# Reading a Nanobody Interface on RsmG, One Mutation at a Time

The target is ribosomal RNA small subunit methyltransferase G (RsmG) from *Prochlorococcus marinus*.

Target sequence: MSNQACFSNPGPELWNALGWHPSSEQLEQMIALQALLRQWNARVNLTRLVEGGDYWIMQVFDSLWPLQSELQNAQQPRRCIDIGSGGGFPGLVLAIALPGARITLVDSVGRKTAALKAMAAKLGLTSRVTVRSERAEFTGQDPCCRGLFDLAMARAVSTAPVVAEYLVPLLKPSGEALLFRGHWSPNDAKDLAKALRLLQADLIKMERRELPDNRGVRHQLRLRATLPCPATFPRPIGVPAKNPLGS

Starting nanobody, numbered sequentially along the chain: QVQLQESGGGLVQPGGSLRLSCAASGDTFSKLDMGWYRQAPGHQRELVAVKFSDGSTYYTESVKGRFTISRDNARKMVYLQMNSLKPEDTAVYYCNAKLVDEDSLYLRYKNYWGQGTQVTVSS

Predicted starting complex, target first:
């Protein structure tokens, strides 16, 4: 375990495995984010994944590996939203890695959103990062958000049908939803299928990745709307989790 | 490849009933998820009900208890029985079919739409 007085940079092997390298400024921001998490985590239970490979692999690498095409066009203007942002993952890492992106971070827990605002300010990201303290069901019905995003994301929030109901309503016509998953199986895909038919979206990509240093397997799912998402979705607060679409 | 033809629309008084029908063409009917959507002037097209190929159903909250979707696979028909009709049910009703293009890595579907049938609820 490293002590909190030192930050160690990951070696080039991490970035080689990702197929992308941060600039010096971006790396400094990621190191600063680690320090801010350490500081805020003492007051607000944001995440246990703060040190060493828990941070650099399980937070940073994990946030970025699904984003290969975005990373190759990092200056391209994009409107992105991270539902259930928690400690700011994937959202704050995206804000660092994609200078062209404007990122909305959403979490229903006020203590967490206060920490996110403070961290974004310390990282110099307030011009591109907006924080909302609310439930995802509210966000998906808000005209200031509904149907306006190029990329909508969620990690560690709920089952795939529930997350799809949170994310699909936020997509503009060419936009994509990105679901971060640990395990993923053909049975999980069947559970998602009915939800997608109701939401009028396709699953256009599923990709499996082994994290560096034997830190486990991850899956990404990409959804794209084929027709406008019906206005009834997302359903009222709590309903998607209690009665997932397709159940 | 799938063609849909709606019928059964018309003018009815509040509290009345109508039964919409949708005839589907093609060899894939048993694999289709069949649905009804509606659109009032100046509004988005909205989901009303779905009868999935596995027999399960979904109803939007505003029609639950009043509308019933059913299907007849032998005749390649889907129906929407609409009871206790209200003026806010006035819309063009569209039949929809979704056919999933199955792949282990992807879930994509083709959409097929009918031309719509007008339902008007007024005194």
């Amino acid at each position: 375990m490293s002590n909190q007085a030192c930050f160690s940079n990951p070696g080039p092997e991490l970035w080689n495995a990702l197929g992308w390298h941060p600039s010096s400024e971006q790396l400094e921001q990621m190191i600063a984010l680690q320090a801010l998490l350490r500081q805020w985590n003492a007051r607000v239970n944001l995440t246990r994944l703060v040190e060493g490979g828990d941070y650099w692999i399980m937070q940073v690498f994990d946030s970025l590996w699904p984003l290969q095409s975005e990373l190759q066009n990092a200056q391209q203007p994009r409107r992105c939203i991270d539902i259930g942002s928690g400690g700011g993952f994937p959202g704050l890492v995206l804000a660092i890695a994609l200078p062209g992106a404007r990122i909305t971070l959403v979490d229903s827990v006020g203590r967490k959103t206060a920490a996110l605002k403070a961290m974004a300010a310390k990282l110099g990201l307030t011009s591109r990062v907006t924080v909302r303290s609310e439930r995802a069901e509210f966000t998906g019905q808000d005209p200031c958000c509904r149907g306006l995003f190029d990329l909508a994301m969620a990690r560690a929030v709920s089952t795939a049908p529930v997350v799809a109901e949170y994310l699909v309503p936020l997509l503009k016509p060419s936009g994509e939803a990105l679901l971060f998953r640990g395990h993923w199986s053909p049975n999980d895909a069947k559970d998602l299928a009915k939800a997608l038919r109701l939401l009028q979206a396709d699953l256009i990509k599923m990709e499996r990745r082994e994290l560096p240093d034997n830190r486990g397997v991850r899956h990404q799912l990409r959804l794209r709307a084929t027709l406008p998402c019906p206005a009834t979705f997302p359903r009222p607060i709590g309903v998607p989790a209690k009665n997932p679409l397709g159940s | 490849q799938v063609q849909l033809q709606e019928s059964g629309g018309g003018l009815v008084q509040p509290g009345g009933s109508l039964r919409l029908s949708c005839a589907a063409s093609g060899d894939t009917f048993s694999k289709l998820d069949m649905g009804w959507y509606r659109q009032a002037p100046g509004h988005q097209r909205e989901l009303v009900a779905v009868k999935f190929s596995d027999g399960s159903t979904y109803y939007t909250e505003s029609v639950k208890g009043r509308f019933t979707i059913s299907r007849d696979n032998a005749r390649k028909m889907v129906y929407l029985q609409m009871n206790s009709l209200k003026p806010e049910d006035t819309a063009v009703y569209y039949c929809n079919a979704k056919l999933v293009d199955e792949d282990s890595l992807y879930l994509r579907y083709k959409n097929y739409w009918g031309q719509g049938t007008q339902v008007t609820v007024s005194s």

All structures and all effects on binding described here were computed by modelling, not measured in an experiment.

## The end of CDR3: positions 109 and 111

The first candidate carried N111R. In the starting design, the baseline here, the binder's N111 sat late in CDR3 and packed against the target's L227, a loop residue. Arginine is longer and positively charged. The mutation is predicted to be severely damaging, so the baseline was kept. The model gave R111 no dependable placement, so contacts cannot explain the result.

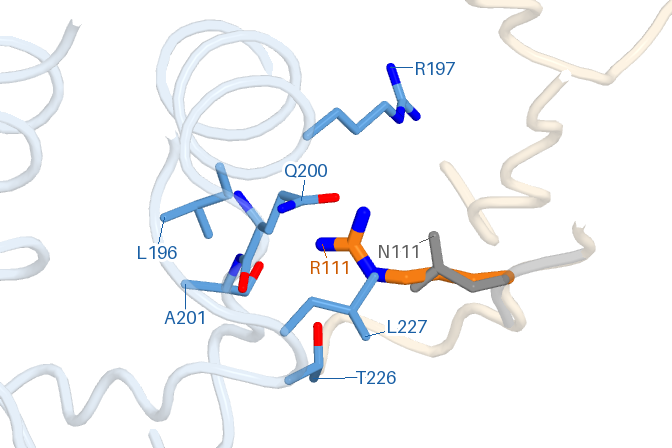
Close-up of N111R laid onto the earlier design's pose, with the old side chain gray, the new one orange, and target residues L196, R197, Q200, A201, T226 and L227 blue. In every panel, a dashed line is a polar contact in that particular model; a bond that most other predictions lack is treated as absent in the text.

The next candidate was Y109W. The binder's Y109 packed on the target's Q200 and A201, and its side chain hydrogen-bonded to T226 and to the backbone of A201. Its own backbone also hydrogen-bonded to D202. Tryptophan keeps the aromatic character but is larger and has no hydroxyl. It is a far poorer predicted binder, and the baseline did not change. W109 packed on R197 and A201, but all of the tyrosine's hydrogen bonds were gone, as was one from the binder's R108 to the backbone of I204. Loss of the hydroxyl probably contributed.

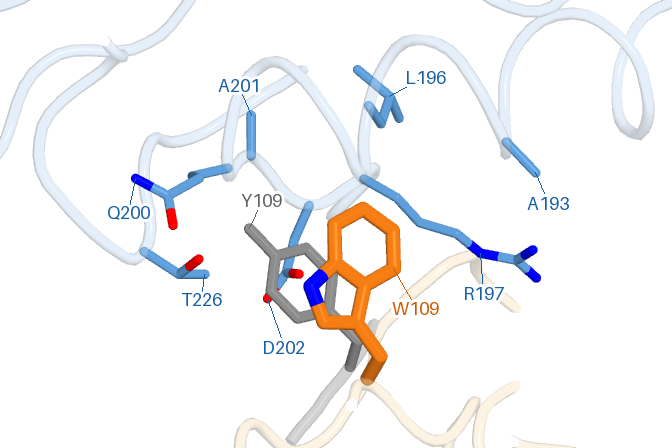
Close-up of Y109W, with target residues A193, L196, R197, Q200, A201, D202 and T226.

## CDR2 and CDR3 together

Four mutations came next: F52H/K98L/L105E/N111K. In CDR2, F52 lay across the target's K194, R197 and L198. In CDR3, K98 packed on R197 and hydrogen-bonded to Q200, L105 made only slight contact with L203 and M206, and N111 packed on L227. The combination is expected to hurt binding badly, and the baseline stood. None of the four new side chains could be placed with confidence. One plausible factor is the acid of L105E beside hydrophobic L203 and M206, but nothing here separates it from the other three changes.

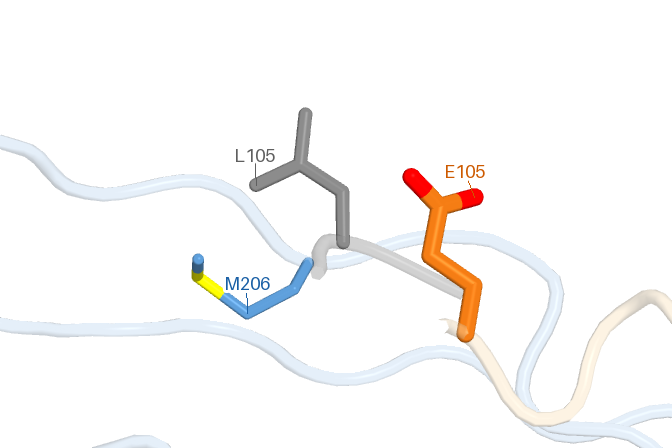
Close-up of L105E laid onto the earlier design's pose, with target residue M206.

## The middle of CDR3 and its neighbours

L107I was a subtle change, since both side chains are hydrophobic and equal in size, differing only in shape. The binder's L107 packed on A193 and L196 from a target helix and on L203 from a strand, and it paired backbone to backbone with L203. The mutation is predicted to be advantageous, and this candidate became the new baseline. I107 kept every one of those contacts. Around it, L105 gained a backbone pairing with M206, while Y109 now packed on L196 and its side chain hydrogen-bonded to the backbone of A193. In exchange, Y106 lost its packing on I204 and K205, and W113 lost L227. The branched shape of isoleucine may suit this site better, letting its neighbours resettle.

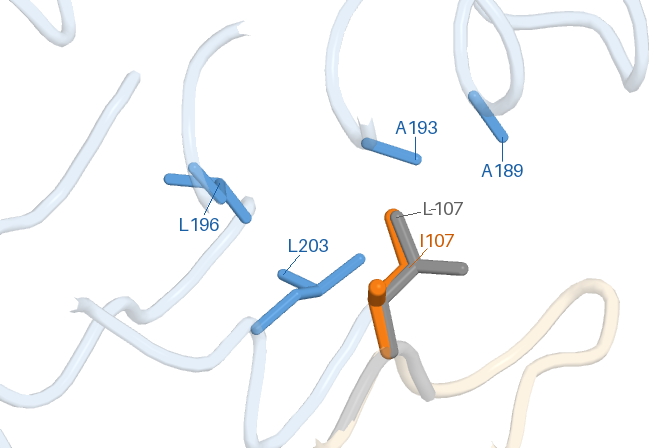
Close-up of L107I, with target residues A189, A193, L196 and L203.

On this new baseline, the next candidate combined D33N/F52I/S56T/Y106H. D33, in CDR1, packed on the target's R197; F52 covered K194, R197 and L198; S56 hydrogen-bonded to K194; and Y106 only grazed L203 and I204. The set is a much poorer predicted binder, and the baseline was retained. No reliable position emerged for any of the new residues. D33N removes a negative charge facing R197, which may have mattered, but the four effects cannot be told apart.

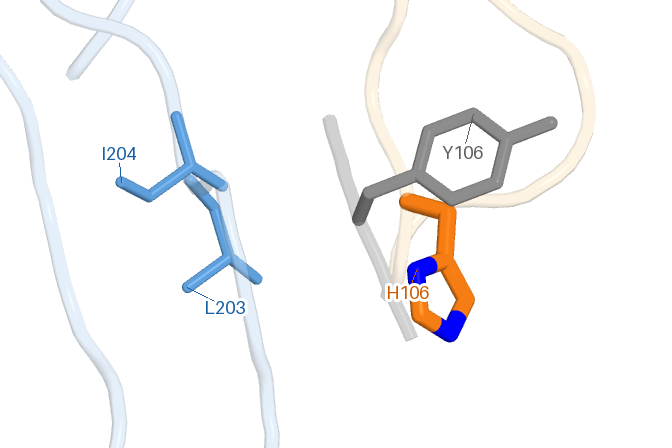
Close-up of Y106H laid onto the earlier design's pose, with target residues L203 and I204.

D33G/L105M/I107T/Y109R followed. D33 again faced R197, L105 held its backbone pairing with M206, and I107 filled the space between A193, L196 and L203. Y109 packed on L196 and R197, with its side chain bonded to the backbone of A193 and its own backbone to D202. The prediction was strongly unfavorable, and the baseline carried on. The modelled positions of the new side chains were too uncertain to interpret. Threonine is more polar than isoleucine, so I107T may have weakened the hydrophobic contact, though the blame could lie elsewhere in the set.

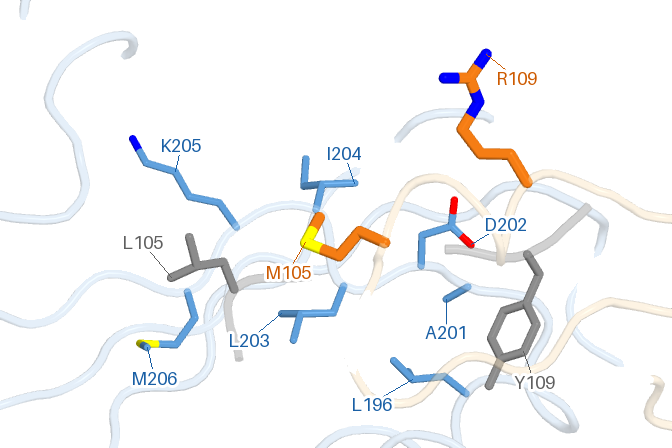
Close-up of Y109R and L105M laid onto the earlier design's pose, with target residues L196, A201, D202, L203, I204, K205 and M206.

The following candidate held D33Y/V100L/Y106F/R108L. D33 packed on R197, V100 had no steady contact with the target, Y106 touched L203 and I204 only lightly, and R108 packed on D202. Together these mutations are predicted to be highly damaging, leaving the baseline in place. Again the changed residues had no trustworthy pose. R108L gives up a positive charge beside the acidic D202, a possible but unisolated cause.

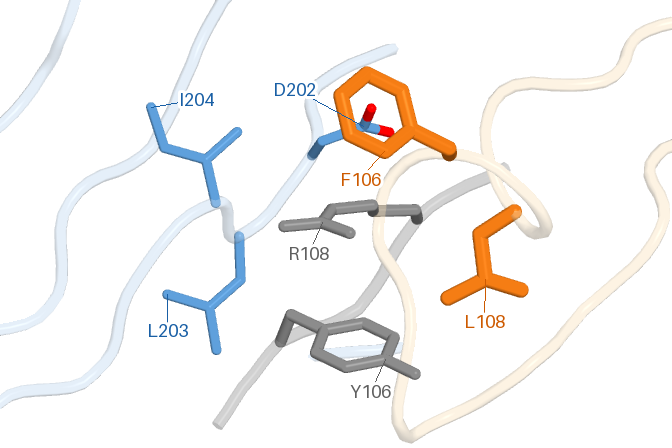
Close-up of R108L and Y106F laid onto the earlier design's pose, with target residues D202, L203 and I204.

Next came F52H/Y58I/V100I/I107R. F52 packed on K194, R197 and L198; Y58, also in CDR2, packed on L198 and F233; V100 had no lasting contact; and I107 sat against A193, L196 and L203. This candidate is expected to bind far less well, and the baseline was unchanged. The model settled on no clear arrangement for the new side chains. I107R brings a charge to a hydrophobic site, a likely problem, although its share of the loss is unknown.

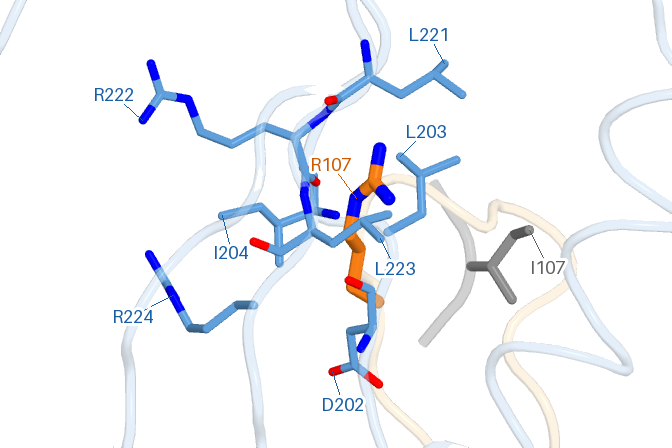
Close-up of I107R laid onto the earlier design's pose, with target residues D202, L203, I204, L221, R222, L223 and R224.

## CDR2 and the end of CDR3

N111R was then tried alone on the current baseline, where N111 made just a faint contact with L227. It is predicted to be severely damaging in this setting too, so the baseline stayed. R111 had no well-defined position, and the contacts give no explanation.

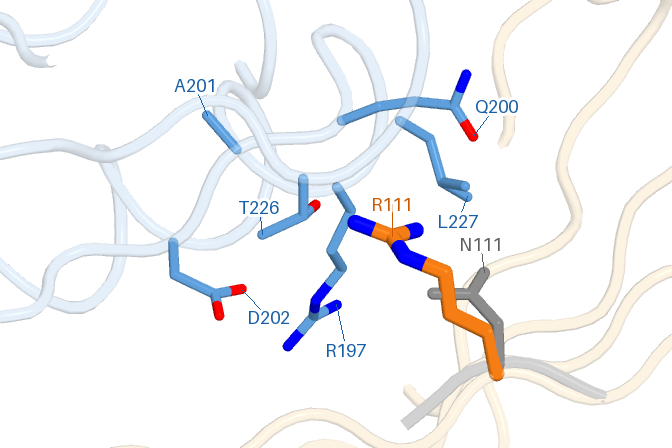
Close-up of N111R laid onto the earlier design's pose, with target residues R197, Q200, A201, D202, T226 and L227.

V50M/F52W/S104L/I107Y enlarged four side chains. V50 packed on L198, F52 on K194, R197 and L198, and I107 on A193, L196 and L203, while S104 lay at the margin near M206. The result is a far poorer predicted binder, and the baseline held. No new side chain was placed convincingly. Tyrosine may be too bulky for the space isoleucine occupied, but the other enlargements could be responsible as well.

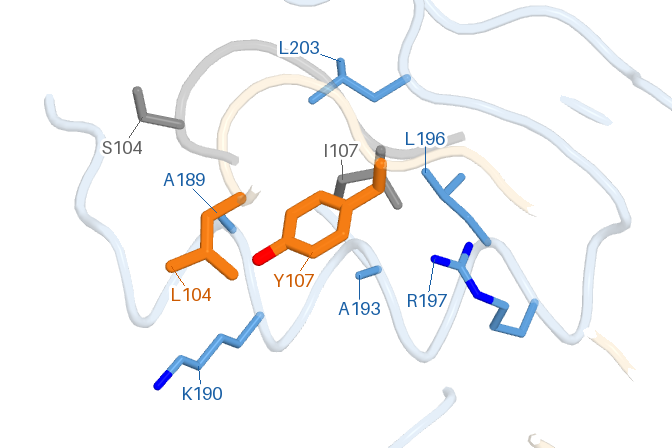
Close-up of I107Y and S104L, with target residues A189, K190, A193, L196, R197 and L203.

N111F put an aromatic ring at the position where N111 had lightly touched L227. The mutation is expected to hurt substantially, and it was not carried forward. F111 made only marginal contact with T226. Elsewhere, L47 gained packing on L198, and Y106 on I204 and K205. Hydrogen bonds were lost from Q44 to the backbone of C229, from K98 to Q200, and between the backbones of L105 and M206. The ring apparently earned too little contact to offset those losses.

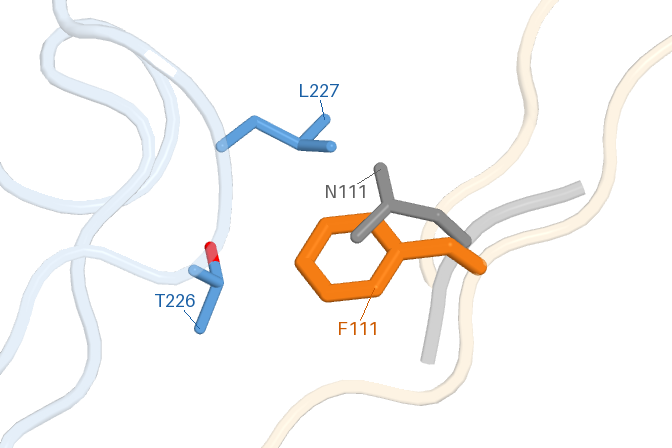
Close-up of N111F, with target residues T226 and L227.

F52Q tested the CDR2 phenylalanine by itself, replacing a ring that spanned K194, R197 and L198 with a polar chain. It is predicted to be very damaging, and the baseline remained. Q52 packed on K194 and hydrogen-bonded to its backbone, but no longer packed on R197 or L198. Y109 shifted too, giving up A193, L196 and its backbone bond to D202 for contacts with Q200 and A201. Lost hydrophobic and aromatic surface is the likeliest reason.

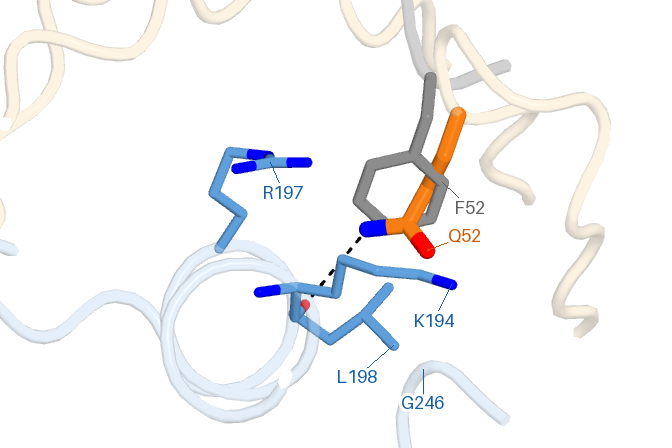
Close-up of F52Q, with target residues K194, R197, L198 and G246.

F52D/I107N/R108H/Y109T changed four contacting residues: F52 on K194, R197 and L198; I107 on A193, L196 and L203; R108 on D202; and Y109 on L196 and R197, with hydrogen bonds to A193 and D202. The combination is a drastically poorer predicted binder, so the baseline was kept. None of the replacements settled into a confident position. Two hydrophobic anchors became polar or charged, which probably hurt, though the individual contributions are hidden.

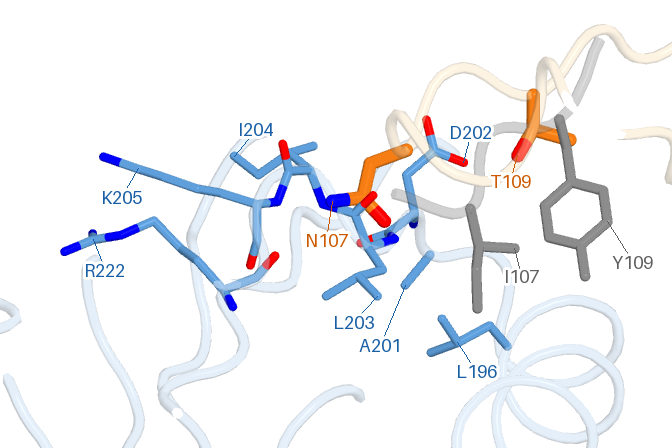
Close-up of Y109T and I107N laid onto the earlier design's pose, with target residues L196, A201, D202, L203, I204, K205 and R222.

K98A/D103S/K110T/N111R came next. K98 packed on R197 and hydrogen-bonded to Q200, D103 and K110 had no steady target contact, and N111 brushed L227. This candidate is predicted to be advantageous and became the new baseline. A98 still packed on R197 but lost the bond to Q200. R111 packed on Q200 and its side chain hydrogen-bonded to the backbone of L196 and R197, despite lying near R197's like charge. I107 also reached A189 and L192, and Y109 gained A193, while Q44 lost its bond to C229. Removing two lysines may have eased charge repulsion around R111, but no candidate tested that separately.

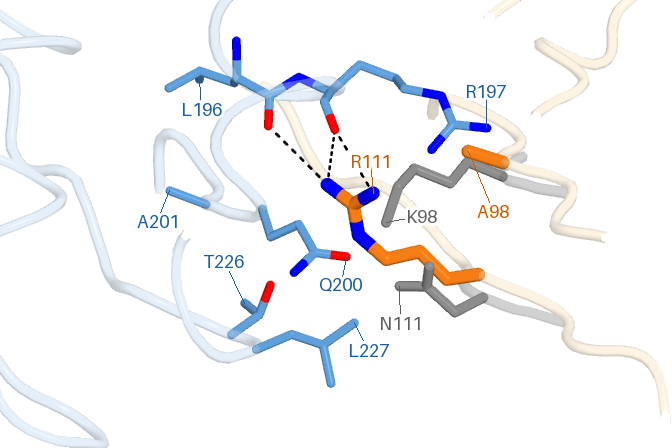
Close-up of N111R and K98A, with target residues L196, R197, Q200, A201, T226 and L227.

## The hydrophobic site around position 107

I107E altered one residue of the updated baseline, where I107 packed on A189, L192, A193, L196 and L203 and paired with L203's backbone. The mutation is predicted to be severely damaging, and the baseline stood. E107 had no confident placement. A negative charge among so many hydrophobic side chains is the probable cause.

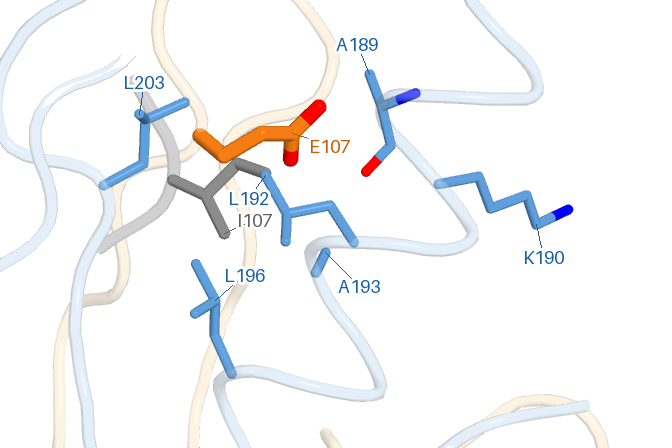
Close-up of I107E, with target residues A189, K190, L192, A193, L196 and L203.

D54T/L105P/R108D/Y109F followed. D54, in CDR2, formed a salt bridge with K194; L105 paired with M206's backbone; R108 packed on D202; and Y109 packed on A193, L196 and R197, with hydrogen bonds to A193 and D202. The set is expected to hurt binding greatly, and the baseline again survived. The model could not fix the new side chains in place. R108D sets an acid against the acidic D202, a plausible contributor among four.

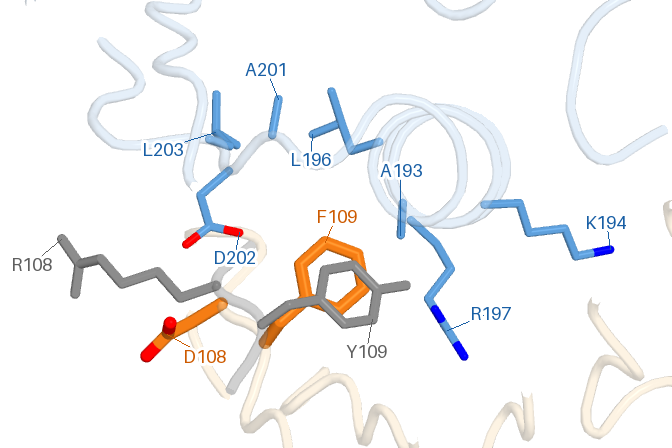
Close-up of Y109F and R108D, with target residues A193, K194, L196, R197, A201, D202 and L203.

The best candidate overall was therefore the one combining L107I with K98A/D103S/K110T/N111R, a far better predicted binder than the starting design.

Final sequence: QVQLQESGGGLVQPGGSLRLSCAASGDTFSKLDMGWYRQAPGHQRELVAVKFSDGSTYYTESVKGRFTISRDNARKMVYLQMNSLKPEDTAVYYCNAALVDESSLYIRYTRYWGQGTQVTVSS

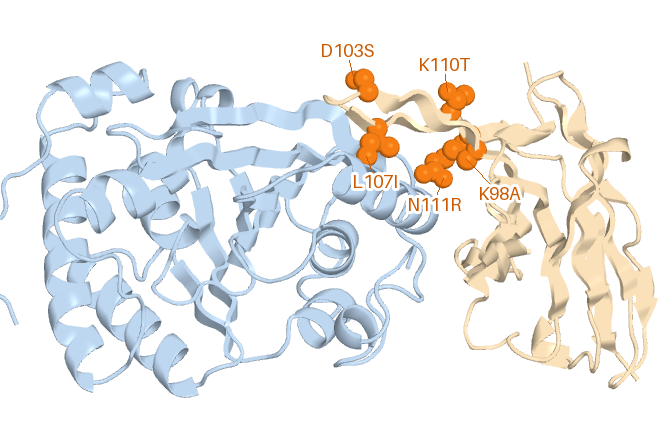
The whole final complex, with the target pale blue, the binder pale orange, and the side chains that differ from the start shown as orange spheres.

## What this target wants from a binder

The predictions favor a compact, branched hydrophobic residue at position 107, set among A189, L192, A193, L196 and L203. Isoleucine outperformed leucine, and glutamate alone was very damaging. Threonine, asparagine, arginine and tyrosine appeared only in failed combinations, so the case against them is weaker.

At position 52 they favor phenylalanine, spread over K194, R197 and L198. Glutamine alone was a poor substitute; histidine, isoleucine, tryptophan and aspartate were never isolated. Nearby, V50, Y58 and L47 add hydrophobic packing around L198 and F233, while D54 and S56 offer acidic and polar partners to K194.

Position 109 favors tyrosine, which combines packing with hydrogen bonding. Tryptophan alone failed; phenylalanine, arginine and threonine failed only in company. Keeping D33 near R197 and R108 near D202 makes sense on charge, but that advice also rests on combined mutations.

Position 111 depends on context. Arginine was damaging alone, both times, yet belonged to an advantageous set with K98A, D103S and K110T. It is best treated as part of that set. Phenylalanine alone gained little there.

Above all, the predictions warn against charge at the hydrophobic site around 107 and against trading away the aromatic surface of F52.